The surface covered by this nanobody was a largely nonpolar patch, formed from a short stretch of helix, nearby strands and several loops. It belonged to a Pseudomonadota protein containing an (S)-ureidoglycine aminohydrolase cupin domain.

Target sequence: MSITQLSTSLRQQDMQAIGPVTNLGAIIESGDVQAYALGTFGAPTDPVSAGYFGVTRGVFRMTYPFNEQATVVHGVVKLTDVAAGTSVTYRAGDSWFVTQGTEVLWEIESDFFIKHFFAVVK

Starting nanobody: EVQLVESGGGLVQPGRSLTLSCAASGFTLSNLIAGWYRQAPGKQRELVAAIFVDEGYYADSVKGRFTISRDNAKNSIYLQMNSLRPEDTALYYCAAAPALSFLNPEYWGQGTQVTVSS

Here is the predicted structure of the unmutated complex.
């Protein structure tokens, strides 16, 4: 048991490169979209996990494999709920919750983007 | 066209070691999370170990005894199983998925039996 501080000063060089977002099950629409990660709780194989996700500029589509709360640490992203056709732009300090199974279009509008997420697989 | 093929299972005595192998064809493992599940008779299938990039993840019951590794040149993963116990007896399945989907793997092997008994 412990308290883990979640830094808002994290940068791309603090994260592990994990290849293009297609390694995570995303479909790239445009750009050379490279992903980065740093875990903060659990593992990607656990039903409950948390970490930082970083990504370079571009556009990609993802169907969420888990329920996720996320807070933007750095950069700007526009998320579109594909089924609803609604879009919101998120900046550092903004948060969202997305349910498992939701198809989301990601448009990274900054050179680099970082969120902290908390994920639960149903 | 897409296959995962396990090998290396067998009958061993408690305290001994085995190495399981899983070779992929029709797709590249190095871009995925890949690993091992096991299922004992009458039990639910459970995650044993997985590897993504260079990081290994293990079930608590096997930590310190089992080691997962990847050889990208052979498009294969391996599970080194040391200090085997009767409770490790199960059908071991190789599985692979995009990293965020490994709890519901897209690709499965047929399984290889490991039996630990005196």
């Amino acid at each position: 048991m412990s308290i883990t501080q979640l830094s808002t000063s994290l940068r791309q060089q603090d994260m592990q490169a994990i290849g293009p977002v297609t390694n995570l099950g995303a479909i790239i629409e445009s750009g050379d979209v490279q992903a980065y990660a740093l875990g903060t709780f659990g593992a990607p194989t656990d039903p409950v996990s948390a970490g930082y996700f970083g990504v370079t500029r571009g556009v990609f589509r993802m169907t969420y494999p888990f329920n996720e709360q996320a807070t933007v640490v750095h950069g700007v992203v526009k998320l579109t709920d594909v089924a609803a056709g609604t879009s919101v732009t998120y900046r550092a300090g903004d948060s969202w919750f997305v349910t498992q199974g939701t198809e989301v279009l990601w448009e990274i509008e900054s050179d680099f983007f970082i969120k902290h997420f908390f994920a639960v697989v149903k | 066209e897409v296959q995962l093929v396990e090998s290396g299972g067998g009958l061993v005595q408690p305290g001994r070691s085995l190495t399981l192998s899983c070779a992929a064809s029709g797709f590249t493992l190095s871009n995925l999370i890949a690993g091992w599940y096991r299922q004992a008779p009458g039990k639910q299938r459970e995650l044993v170990a997985a590897i993504f990039v260079d990081e290994g993840y293990y079930a608590d019951s096997v930590k310190g005894r089992f080691t997962i590794s990847r050889d990208n040149a052979k498009n294969s993963i391996y599970l080194q199983m040391n200090s085997l116990r009767p409770e490790d007896t199960a059908l071991y399945y190789c599985a692979a998925a995009p990293a965020l989907s490994f709890l519901n793997p897209e690709y499965w092997g047929q399984g290889t039996q490991v039996t630990v008994s005196s």

All structures and binding effects here were predicted by a model, and experiments might show otherwise.

At the start, the binder's CDR3 lay across target Leu24, Gly25, Met62 and Phe66, while its CDR2 residue Tyr57 and framework Leu47 met the target loop around Thr45. Each candidate was made from the baseline, meaning the best design up to that point, and every change was in the binder.

The first candidate had asparagine in place of Ser101, which grazed target Pro65, and tryptophan in place of Leu103, which rested against target Thr45, Asp46, Pro47 and Val121. According to the prediction, it bound worse than the starting design. No reliable pose emerged. The indole may have been too bulky, but neither change was tested alone.

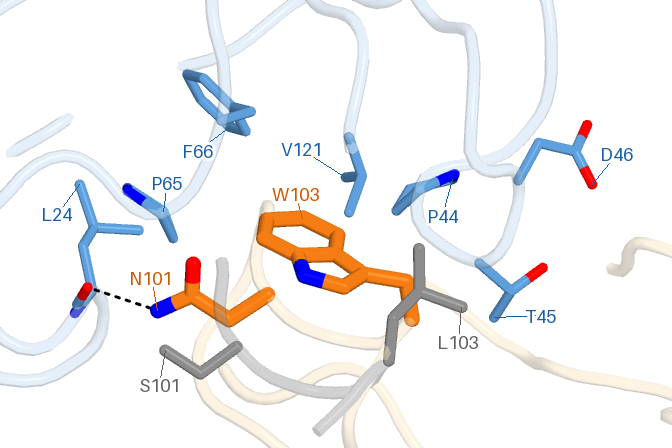
Asparagine for Ser101 and tryptophan for Leu103 near target Thr45, Pro65 and Val121, with old side chains gray, new ones orange and target residues blue. Throughout, dashed lines are the polar contacts of just the one model drawn; the text counts only contacts that most of the models share.

Next came leucine in place of Ala99, a CDR3 residue whose backbone hydrogen-bonded to that of target Asn23. Predicted binding improved, and this became the baseline. The leucine kept the hydrogen bond and reached target Pro44, probably burying nonpolar surface that a methyl group left open.

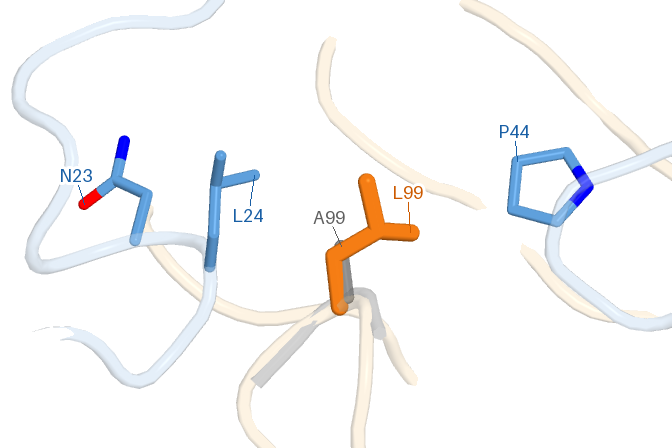
Leucine for Ala99, with target Asn23, Leu24 and Pro44.

Leucine was then tried in place of Ser101, which had no lasting contact in this baseline. Next to the baseline, the candidate was predicted to bind better, and the change was carried forward. Leu101 lay against target Gly25 and Pro65, where a longer, hydrophobic side chain plausibly suited the surface better than a hydroxyl.

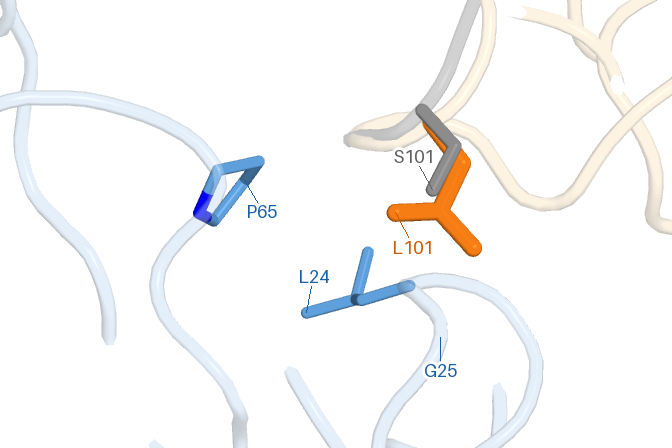
Leucine for Ser101, with target Leu24, Gly25 and Pro65.

Glycine went in place of Pro98, which sat on target Leu24 and Gly25. The model had this candidate binding far worse than the baseline, and could not place it with confidence. Losing the ring probably cost both packing surface and stiffness in CDR3.

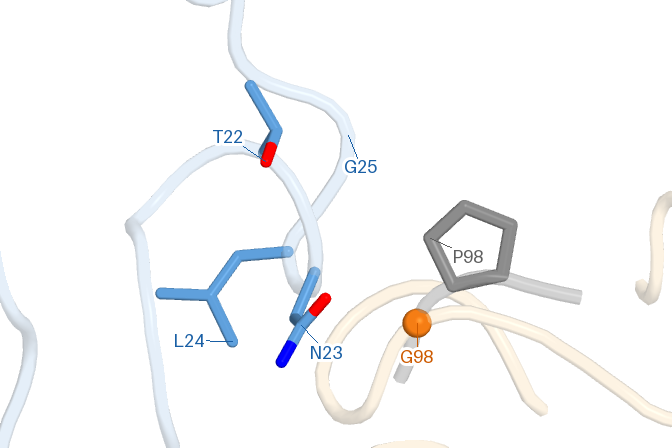
Glycine for Pro98, with target Asn23, Leu24 and Gly25.

Another candidate combined glycine in place of Leu99 with tyrosine in place of Leu101. Besides its backbone bond, Leu99 by now touched target Leu24 and Pro44, while Leu101 covered target Gly25 and Pro65. Computed binding suffered badly, and the pose was uncertain. A looser backbone, lost packing or an ill-fitting ring could each have contributed.

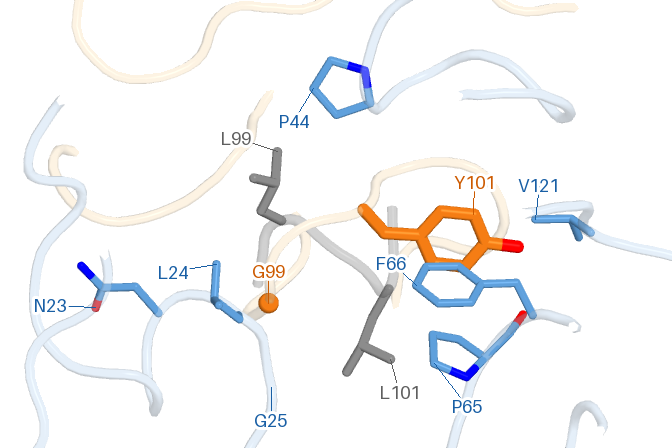
Glycine for Leu99 and tyrosine for Leu101, laid onto the earlier design's pose beside target Leu24, Gly25, Pro44 and Pro65.

Valine in place of Leu99 shortened the side chain lying between target Leu24 and Pro44. Compared with the baseline, it was expected to bind far worse. The backbone bond and the Pro44 contact survived, but the Leu24 contact did not. Together with the alanine result, this suggested that leucine's reach mattered here.

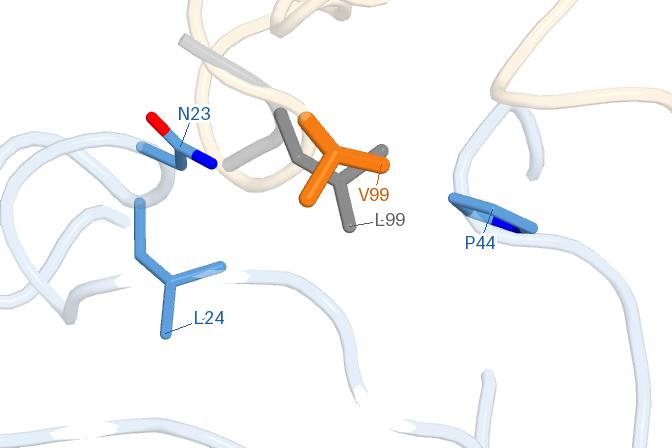
Valine for Leu99, with target Asn23, Leu24 and Pro44.

In CDR2, arginine was put in place of Tyr57, which spanned target Ala43, Pro44 and Thr45. By the prediction, this bound far worse than the baseline. Arginine retained only Ala43, presumably because a flexible, charged chain could not cover that loop as a flat ring did.

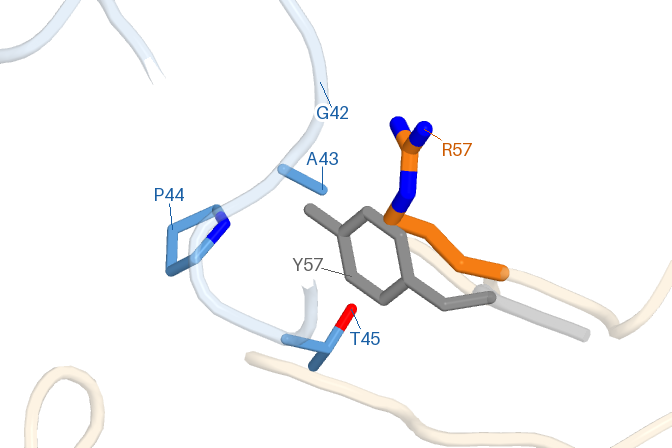
Arginine for Tyr57, with target Ala43, Pro44 and Thr45.

Tryptophan in place of Phe52, the CDR2 residue against target Ile18, came together with tyrosine in place of Leu100, which nestled among target Leu24, Met62 and Phe66. Modelled binding suffered. Trp52 still met Ile18, while Tyr100 exchanged Met62 for target Pro65. That shift hinted at a poorer fit for the tyrosine, though the two changes could not be separated.

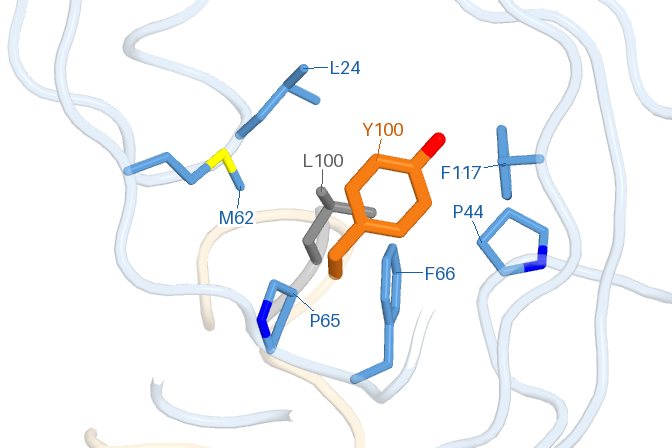
Tyrosine for Leu100, with target Leu24, Met62, Pro65 and Phe66.

Leucine in place of Phe52 set an aliphatic side chain opposite target Ile18. Against the baseline, the candidate was predicted to bind far worse. Leu52 lost Ile18 and only brushed target Gln16, apparently a poor match for the space the ring had filled. Elsewhere, binder Leu100 gained target Pro65, and binder Tyr57 lost target Thr45.

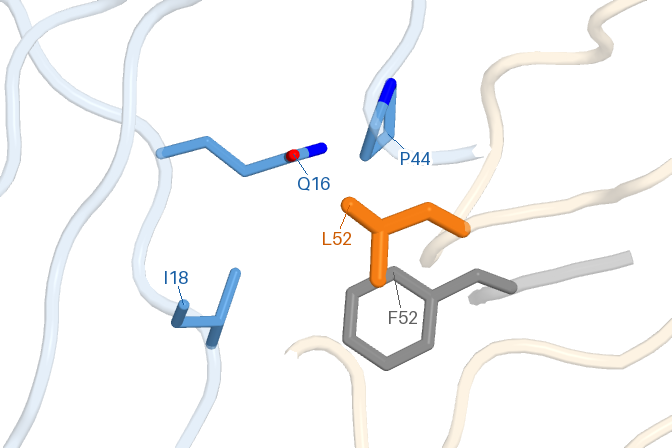
Leucine for Phe52, with target Gln16, Ile18 and Pro44.

Threonine was tried in place of Leu103, whose steady partner in this baseline was target Val121. According to the model, it bound far worse than the baseline. Thr103 made no lasting contact, probably being too short to reach. Again binder Leu100 picked up target Pro65 while binder Tyr57 came off target Thr45.

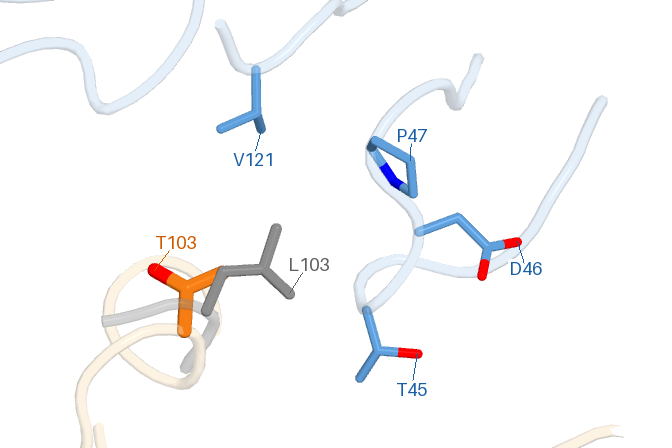
Threonine for Leu103, with target Thr45, Pro47 and Val121.

The next candidate carried isoleucine in place of Leu100 and glutamine in place of Leu101. The former leucine had contacted target Leu24, Met62 and Phe66, and the latter Gly25 and Pro65. Predicted binding fell sharply. With no dependable pose to inspect, altered branching and added polarity both remained possible causes.

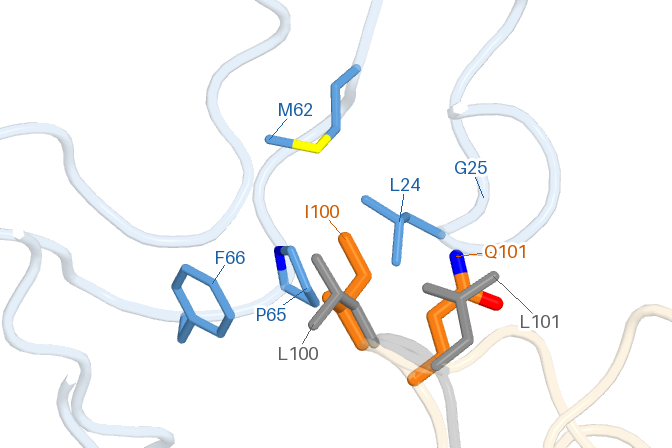
Isoleucine for Leu100 and glutamine for Leu101, with target Leu24, Gly25, Met62, Pro65 and Phe66.

Valine in place of Leu100 offered a smaller side chain to the same cluster of target Leu24, Met62 and Phe66. Next to the baseline, its computed binding was far worse, and no convincing pose was found. A short residue branched beside the backbone may have been unable to reach into the cluster.

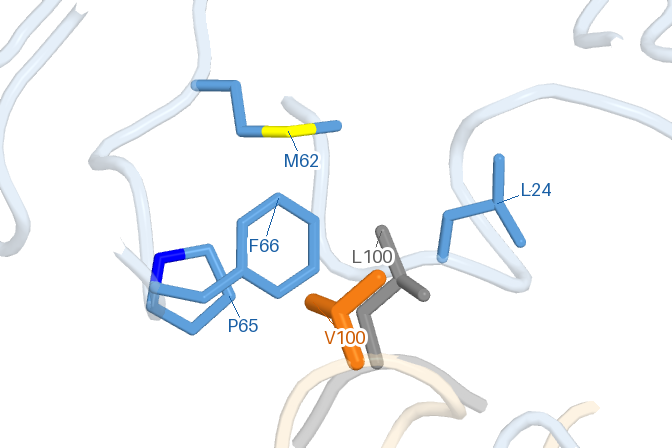
Valine for Leu100, with target Leu24, Met62 and Phe66.

Methionine then went in place of Phe52, over target Ile18. The prediction had it binding far worse than the baseline, with the complex left poorly defined. As with leucine at this position, hydrophobic character seemed insufficient without an aromatic ring.

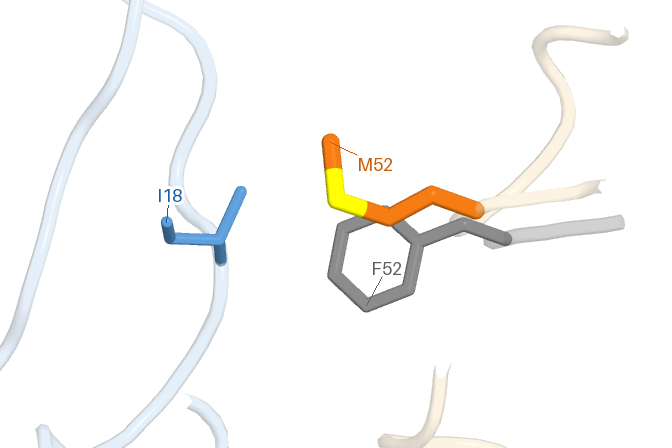
Methionine for Phe52, with target Ile18.

Glutamine in place of Ala50, a CDR2 residue that skimmed target Thr45, was paired with tyrosine in place of Leu103, beside target Val121. Modelled binding suffered heavily, and the binder could not be reliably positioned. Either larger side chain might have crowded the interface.

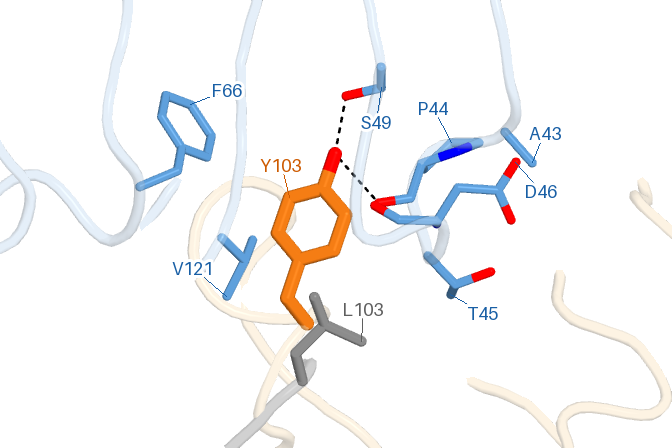
Tyrosine for Leu103, with target Thr45, Asp46 and Val121.

Alanine in place of Leu103 left a methyl group where the leucine had met target Val121. Relative to the baseline, it was expected to bind far worse. Ala103 held no steady contact, and binder Tyr57 lost target Thr45, as in the threonine candidate. Leu103 may therefore also have helped seat the binder on that loop.

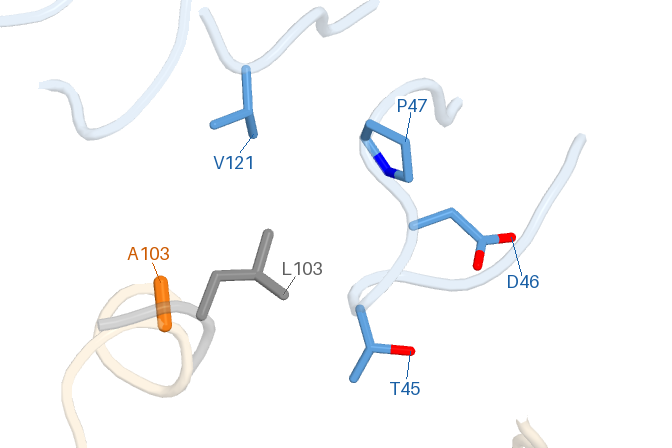
Alanine for Leu103, with target Thr45, Pro47 and Val121.

Isoleucine in place of Leu100 was then tested alone, facing target Leu24, Met62 and Phe66. According to the prediction, it bound far worse than the baseline, and it gave no trustworthy pose. This change was thus damaging even without the glutamine beside it. Since leucine and isoleucine are isomers, shape was the likely issue.

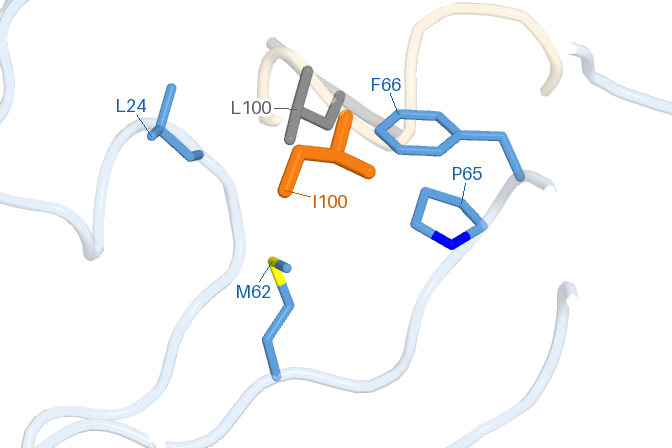
Isoleucine for Leu100, with target Leu24, Met62 and Phe66.

In CDR1, serine went in place of Asn31, which only grazed target Asn23. Predicted binding was essentially unaffected, and the baseline kept its asparagine. Serine made the same glancing contact, consistent with a position on the rim of the interface.

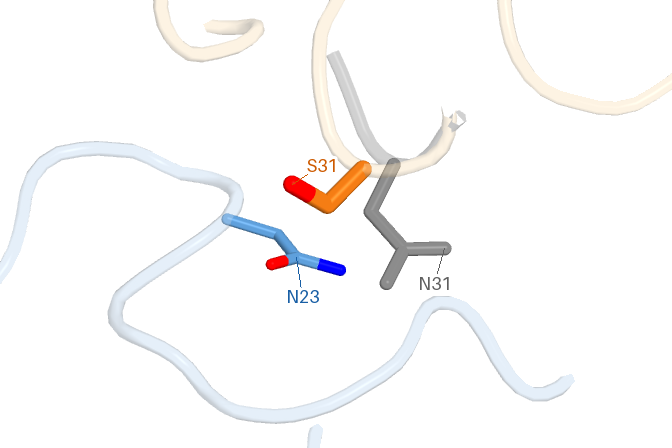
Serine for Asn31, with target Asn23.

Methionine in place of Ile33, a CDR1 residue lightly touching target Thr45, was combined with tyrosine in place of Phe52, on target Ile18. Next to the baseline, this candidate was predicted to bind far better, and both changes were kept. Met33 settled against Thr45. Tyr52 preserved the Ile18 packing, leaned on target Asn23, and hydrogen-bonded to Asn23 and the Ile18 backbone. Both the added hydroxyl and methionine's longer reach plausibly helped, but neither was tested alone.

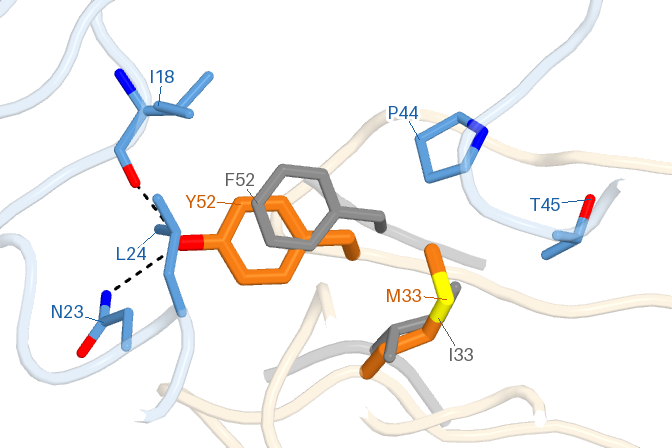
Methionine for Ile33 and tyrosine for Phe52, with target Ile18, Asn23 and Thr45.

That candidate was the best overall. It differed from the start by Met33, Tyr52, Leu99 and Leu101, and was predicted to bind far better than the starting nanobody. Its confidently modelled interface also included a backbone hydrogen bond between binder Leu100 and target Leu24.

Final nanobody: EVQLVESGGGLVQPGRSLTLSCAASGFTLSNLMAGWYRQAPGKQRELVAAIYVDEGYYADSVKGRFTISRDNAKNSIYLQMNSLRPEDTALYYCAAAPLLLFLNPEYWGQGTQVTVSS

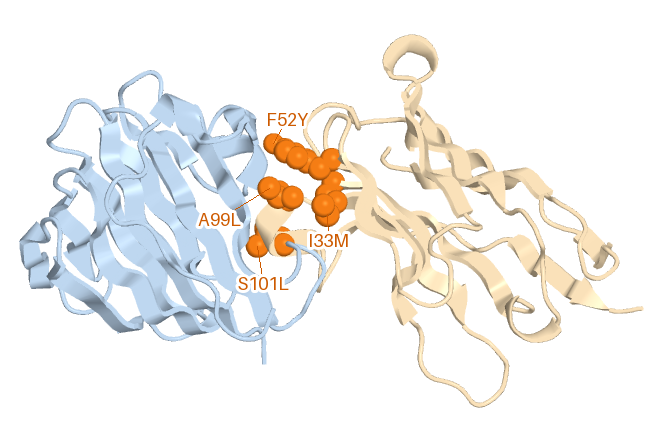
The whole final complex, with the target pale blue, the binder pale orange and the side chains that differ from the start as orange spheres.

Against this target, the predictions favored a hydrophobic CDR3 whose backbone paired with target Asn23 and Leu24. In the binder, they preferred proline at 98 and leucine at 99, 100, 101 and 103. Those leucines respectively reached target Pro44, the cluster around Met62 and Phe66, Pro65, and Val121. In CDR2 they favored aromatic rings, with Tyr57 across the target loop from Ala43 to Thr45, and Tyr52 on target Ile18 and Asn23. Tyr52 was favored in combination with Met33, which joined binder Leu47 on target Thr45.

The predictions argued against shorter or beta-branched substitutes at binder positions 99, 100 and 103, glycine at 98, and loss of the ring at 52 or 57. Large aromatics in place of the CDR3 leucines also fared poorly, though they were only tried alongside other changes.